User: The target is a WYL domain-containing protein from Paenibacillus.

Target sequence: MKMSIGQTIEMIYLDKAGKITQRTIEVRGIRDGRIRATCLSTGQPRVFLAANILSWRPVPERQHA

Starting minibinder: GEEDEEEEISAKQMKKMIKTFVKLLKKNPDDPEFVENFARNFFKRIKRNLMAKFSEEEREEIYEVLKKIIKTSGNSALEKLYKFLAQ

The two are predicted to dock like this:
Amino acid sequence: MKMSIGQTIEMIYLDKAGKITQRTIEVRGIRDGRIRATCLSTGQPRVFLAANILSWRPVPERQHA
Amino acid sequence: GEEDEEEEISAKQMKKMIKTFVKLLKKNPDDPEFVENFARNFFKRIKRNLMAKFSEEEREEIYEVLKKIIKTSGNSALEKLYKFLAQ
């Protein structure tokens, strides 16, 4: 399973403080073990470390109404 | 050494992580690949910190919690993790 730019994923992420969260992001860039993304809950851009993603899966695209 | 960040996981944070790990395993039972990857990567991270950062007593407590979860779940991804731990 391969992560792609433009993809919306659900992931379980281990942050710097040791907290594990399950969150949904839109992937905007993948480079050098870093993932630029938009957090869908806040709409804010964030950079995530790929090594700290404990698991991820695709989320179906929202249908255009 | 130009490491930007060092992993800092205290024994207290590790216990919280294990508690959250259990919660998320139970929450996602219908996606075995997602759960298997989560369990594998969590264990990989916890094993290094267990060996490096915890007292013998703290390690024992953490291992007992993990063992119970693995043994009672019946999930194949968790059985793989148990075999990895038992080595």

Reply: All structures and outcomes here are computed predictions, not laboratory measurements.

User: What does E33H/F34I do to the binder?

Reply: In binder helix 2, E33 has no stable target contact, while F34 rests against target I12, S55, W56 and R57 and makes a backbone hydrogen bond to S55. The variant underperforms the starting design by a wide margin in silico, and no reliable pose emerges. Losing the broad aromatic ring is a plausible cause, though both positions change together.

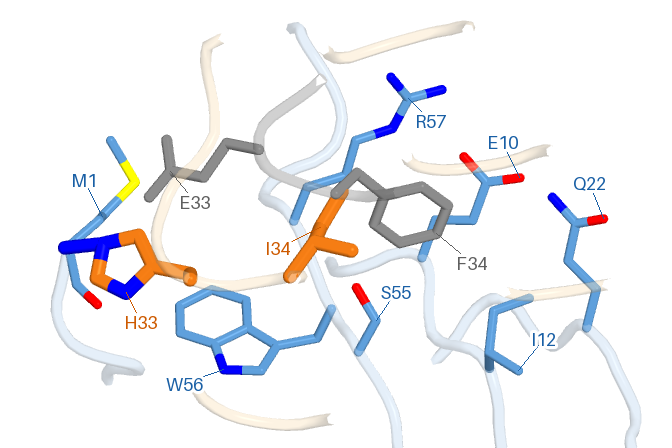
E33H/F34I is shown near target I12, S55, W56 and R57, with old side chains gray, new ones orange and target residues blue. Only one of the repeated predictions is pictured each time, with dashes for its possible hydrogen bonds; the text follows the consensus of the predictions, so the two can differ.

User: What about M17Y/F38I?

Reply: M17, in binder helix 1, touches target L14, G18 and I20. F38, in helix 2, covers target I12, I20 and L54 and shares a backbone hydrogen bond with L54. The pair underperforms the incumbent, the best design so far, which is still the start. Binder Y17 hydrogen-bonds to the target G18 backbone but leaves L14, and binder I38 gains target S55 but loses I20 and the hydrogen bond. Binder T20 and N28 also lose contacts. Reduced hydrophobic coverage may explain the decline.

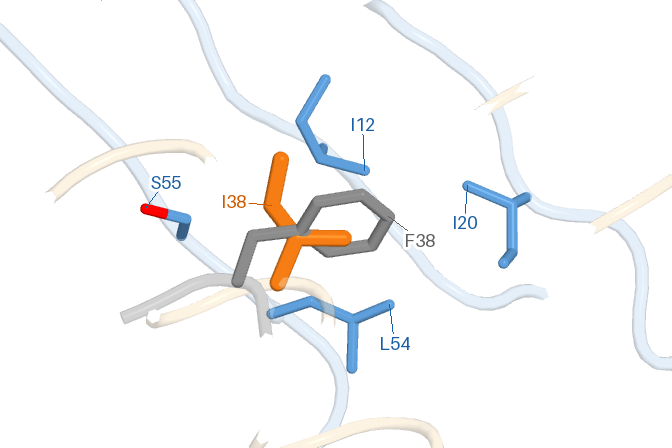
F38I is shown beside target I12, I20, L54 and S55.

User: And F34K alone, replacing the ring that lies against target I12 and S55 through R57?

Reply: It underperforms severely, with no dependable placement on the target. Lysine probably cannot replace the ring's flat packing surface, and it would bring positive charge near target R57.

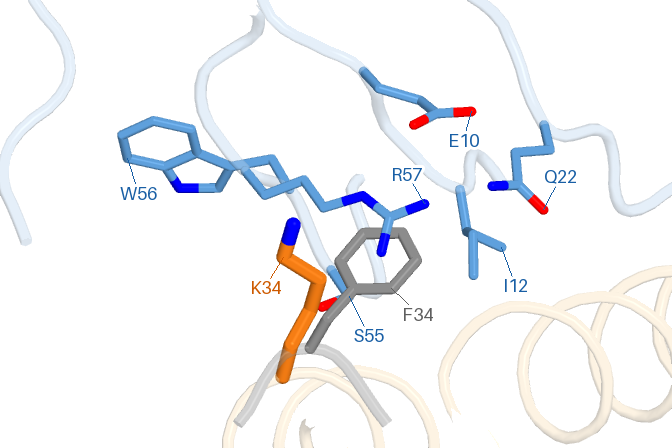
F34K is overlaid on the earlier pose, near target I12, S55, W56 and R57.

User: How does N37Y/F42V fare?

Reply: Both sit in binder helix 2, where N37 grazes target L54 and S55, and F42 contacts target I20. This variant heavily underperforms, and its pose is uncertain. Valine may leave a hydrophobic gap, or tyrosine may crowd the target strand; the pair cannot distinguish these possibilities.

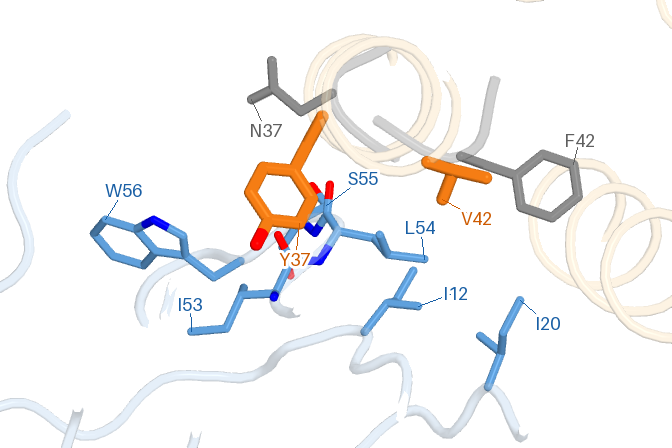
N37Y/F42V is overlaid on the earlier pose, near target I20, L54 and S55.

User: What happens with E3K/K83R?

Reply: Neither binder E3, in the opening loop, nor K83, in helix 4, holds a target contact. The variant ties with the incumbent, which stays. The new residues do not engage the target either, which likely explains why even a charge reversal matters little.

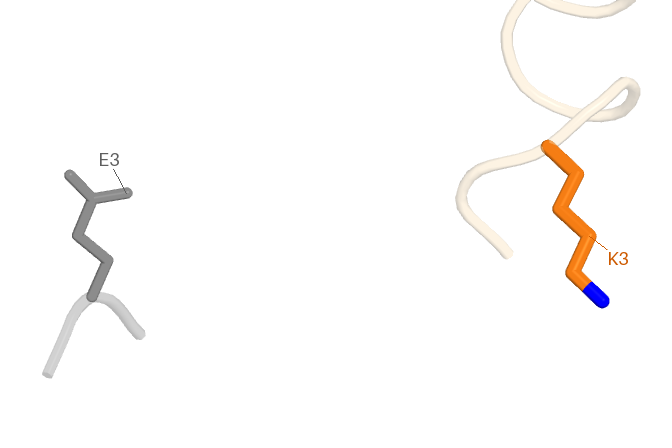
E3K is shown with the old binder overlaid on the new pose and no target residue close enough to draw.

User: And K27R/F34L?

Reply: Binder K27, in helix 1, only brushes target Q22, while F34 spans the patch around target I12 and W56. The variant underperforms sharply and has no trustworthy pose. Leucine is hydrophobic, so greasiness alone may be insufficient at position 34, although K27R could contribute.

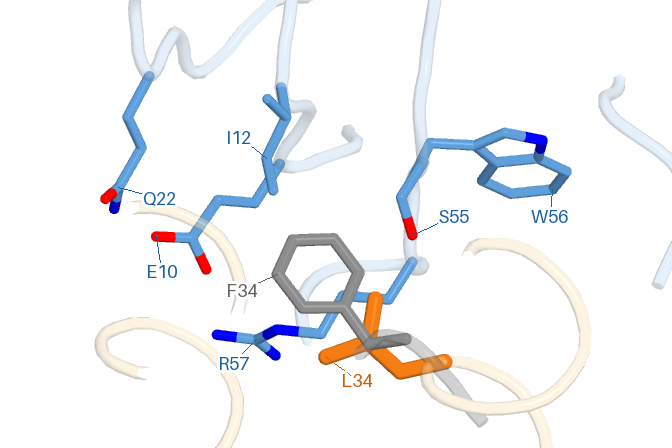
F34L is shown with target I12, Q22, W56 and R57.

User: Does E7Q change anything?

Reply: Binder E7 lies in the opening loop without a regular target partner. The result is about level with the incumbent, so the substitution is not kept. Q7 touches target K16, and binder D4 and L24 pick up target L49 and I20, respectively. Extra contacts evidently need not improve a design.

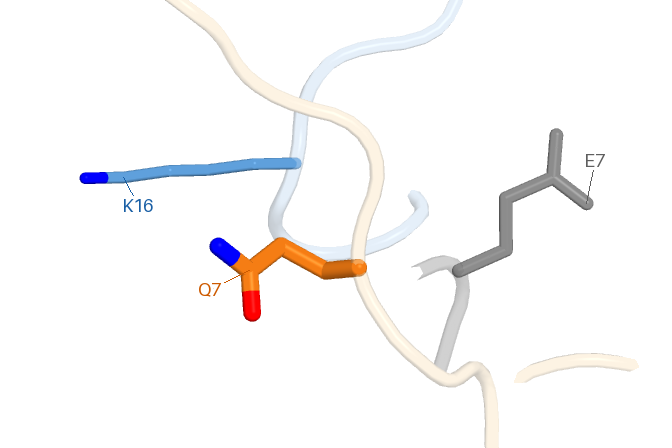
E7Q is shown beside target K16.

User: What about E33V/F34M, changing the unengaged glutamate and the ring over target I12 and W56?

Reply: It greatly underperforms in silico, leaving the binding geometry unresolved. Flexible methionine may be a poor stand-in for a rigid ring, though its effect is not separated from that of E33V.

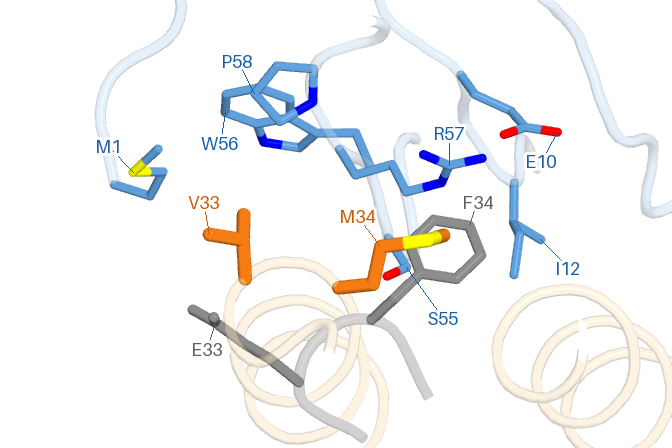
E33V/F34M is shown near target I12, S55, W56 and R57.

User: And K27N/F34N, at the light contact with target Q22 and that same ring?

Reply: This pair also underperforms by a large margin, and no convincing complex is predicted. A small polar amide at binder position 34 would probably cover target I12 poorly, but K27N may share responsibility.

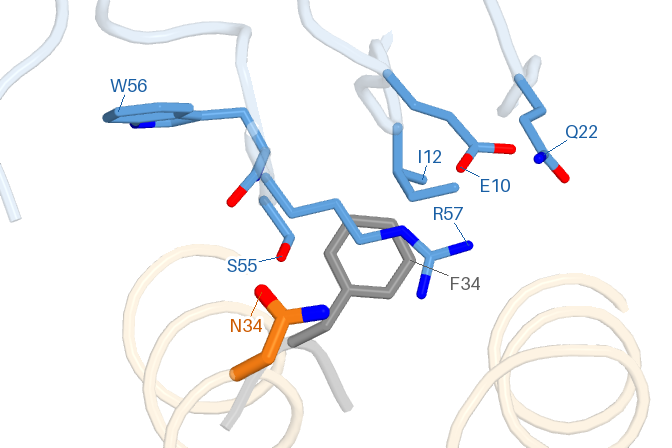
F34N is shown among target I12, S55, W56 and R57.

User: How does D31Q/N37T compare?

Reply: Binder loop residue D31 forms a salt bridge with target R57, and binder N37 skims target L54 and S55. The variant roughly matches the incumbent and is not adopted. Q31 still leans on target R57 and T37 meets target S55, while binder N28 loses its hydrogen bond to R57. The salt bridge seems dispensable here, or the packing compensates.

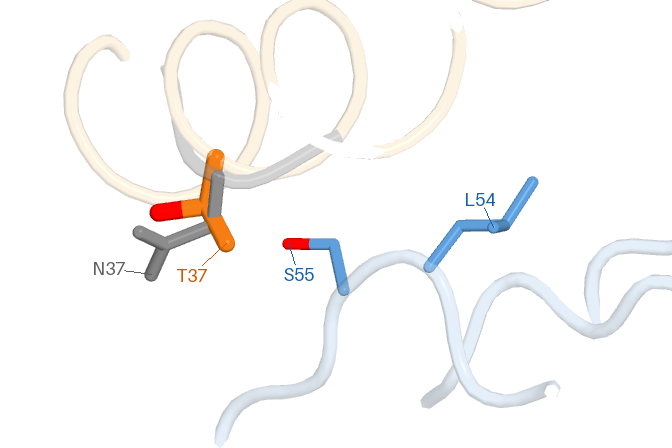
N37T is shown beside target L54 and S55.

User: What does E33Y do, given that E33 has no lasting target contact?

Reply: It performs on par with the incumbent, which remains in place. Tyrosine finds no steady partner either, although binder D4 gains target L49. This tolerance suggests that position 34 drives the losses when 33 and 34 change together.

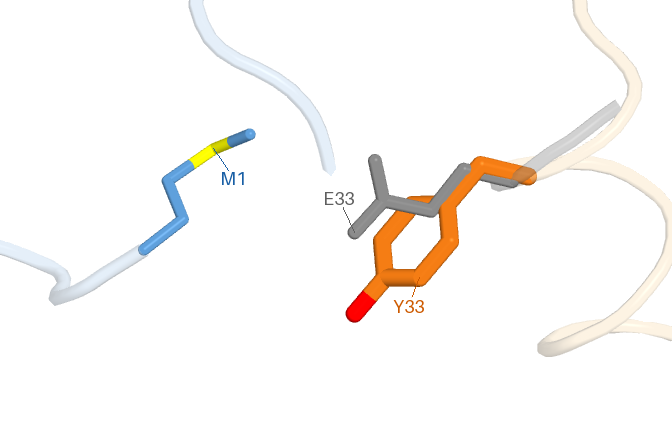
E33Y is shown with target M1.

User: And N28H/F34Y?

Reply: Binder loop residue N28 hydrogen-bonds to target Q22 and R57, and binder F34 covers target I12 and S55 through R57. The outcome is essentially unchanged, so the start remains the incumbent. H28 retains the hydrogen bonds, and Y34 reproduces the packing and backbone bond. Set against isoleucine, lysine, leucine, methionine and asparagine, tyrosine suggests that this site needs an aromatic ring.

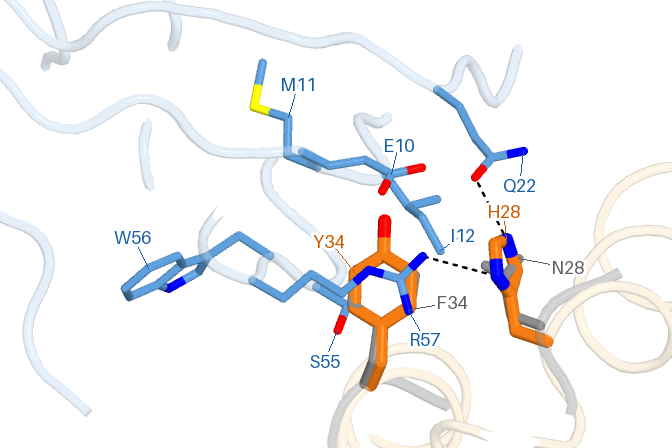
N28H/F34Y is shown with target I12, Q22, S55, W56 and R57.

User: What comes of M17R/F42I?

Reply: Binder M17 lies across target L14, G18 and I20, and binder F42 also meets I20. The variant underperforms. R17 hydrogen-bonds to the target G18 backbone and keeps I20 but gives up L14. Binder I42 touches target I20 and L54, and binder F34 adds target E10 and M11. As with M17Y, a new hydrogen bond may not repay lost nonpolar packing, though the smaller residue at 42 could also matter.

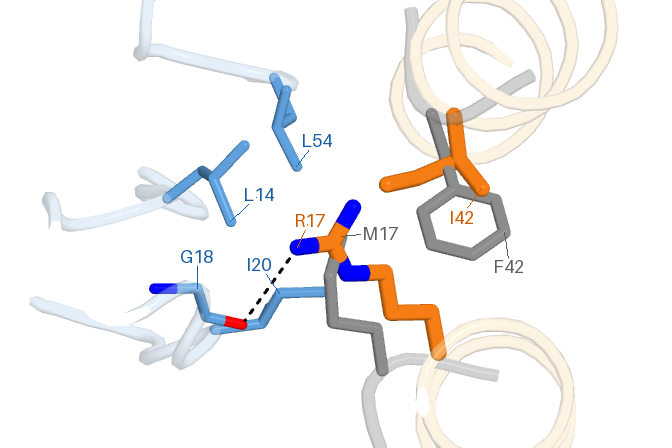
M17R/F42I is shown near target L14, G18, I20 and L54.

User: What about E6L/I9Y?

Reply: Both lie in the binder's opening loop, without persistent target contacts. This variant outperforms the start in silico and becomes the incumbent. Y9 settles against target G18, L6 stays unengaged, and binder M17 loses target I20. Glycine leaves its backbone accessible to a flat ring, so Y9 may usefully extend the interface, but neither substitution is tested alone.

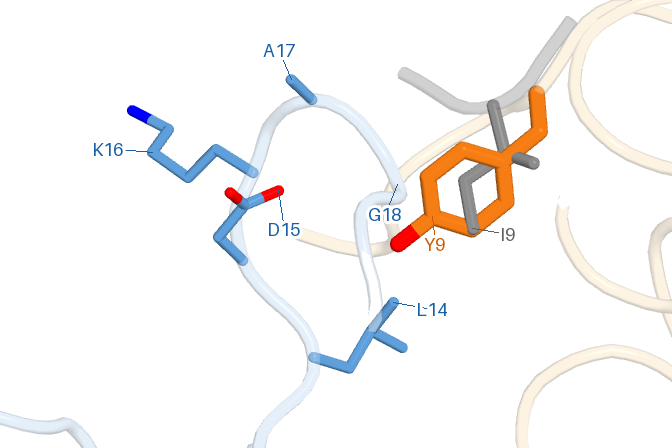
I9Y is shown beside target L14 through G18.

User: On that background, how does F38L/F42I do?

Reply: Both binder rings now touch target I20 and L54, and F38 also reaches target I12. The pair underperforms the incumbent and is dropped. L38 loses target I20, and I42 makes only glancing contact. Neighboring contacts shift too, including loss of binder N28's hydrogen bond to target Q22. The smaller side chains probably fill this hydrophobic surface less completely.

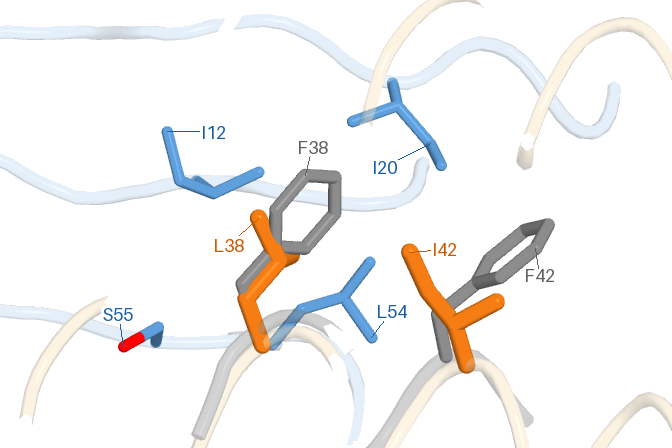
F38L/F42I is shown with target I12, I20, L54 and S55.

User: And E7Q/Y63L?

Reply: In the incumbent, binder E7 touches target K16, while Y63, in helix 3, has no stable target partner. The variant outperforms, and both substitutions carry forward. Q7 keeps target K16 and L63 stays off the interface. Binder Y9 adds target L14 and A17, and binder M17 regains target I20. Since E7Q alone is neutral in the starting design, the gain may reflect Y63L, the altered loop or their combination.

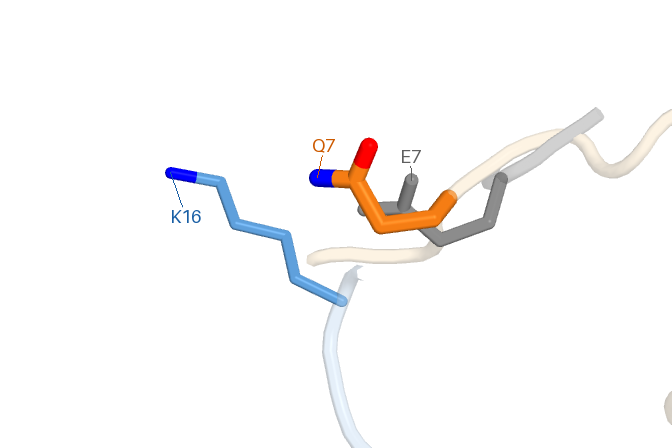
E7Q is shown next to target K16.

User: What does F84E do?

Reply: Binder F84, in helix 4, makes no sustained contact with the target. The variant outperforms the incumbent in silico and replaces it. E84 is likewise unengaged, and binder Y9 loses target A17. The contacts do not explain this gain.

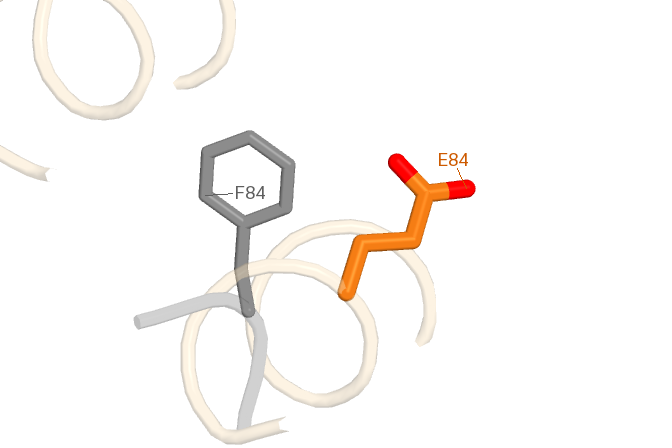
F84E is shown with no target residue near enough to draw.

User: Which design is best overall?

Reply: The one carrying E6L/E7Q/I9Y/Y63L/F84E, which far outperforms the start in silico and has a confidently predicted interface.

Its sequence: GEEDELQEYSAKQMKKMIKTFVKLLKKNPDDPEFVENFARNFFKRIKRNLMAKFSEEEREEILEVLKKIIKTSGNSALEKLYKELAQ

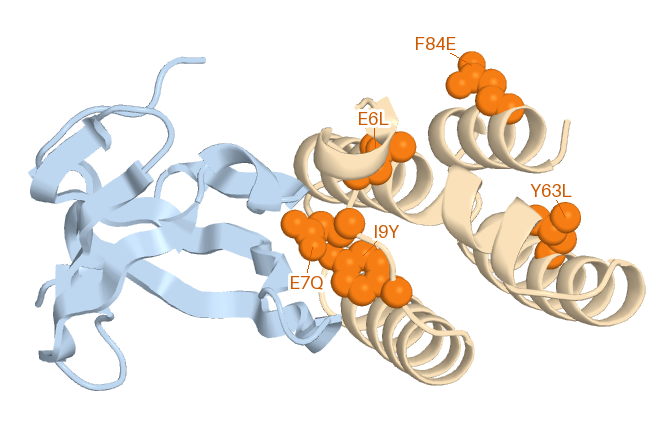
The whole final complex shows the target in pale blue, the binder in pale orange and the side chains that differ from the start as orange spheres.

User: What does this target want from a binder?

Reply: The predictions favor aromatic coverage of the target's strands: phenylalanine or tyrosine at binder position 34, against target I12 and S55 through R57, and phenylalanines at 38 and 42, over target I20 and L54. Binder M17, T20 and L24 extend the packing across target L14, I20 and I12, and a tyrosine at 9 may help beside target G18.

Around this core, the best design keeps hydrogen bonds from binder Q13, N41 and R45 to the backbones of target A17, L54 and A51, respectively, though no variant tests them. Binder position 28 accepts asparagine or histidine for bonding to target Q22 and R57, and the salt bridge from binder D31 appears replaceable. Away from the interface, glutamate at 84 is favored for unclear reasons.

The predictions argue against nonaromatic residues at 34 and, on evidence from paired substitutions only, against shrinking 38 and 42 or trading M17's nonpolar packing for a hydrogen bond.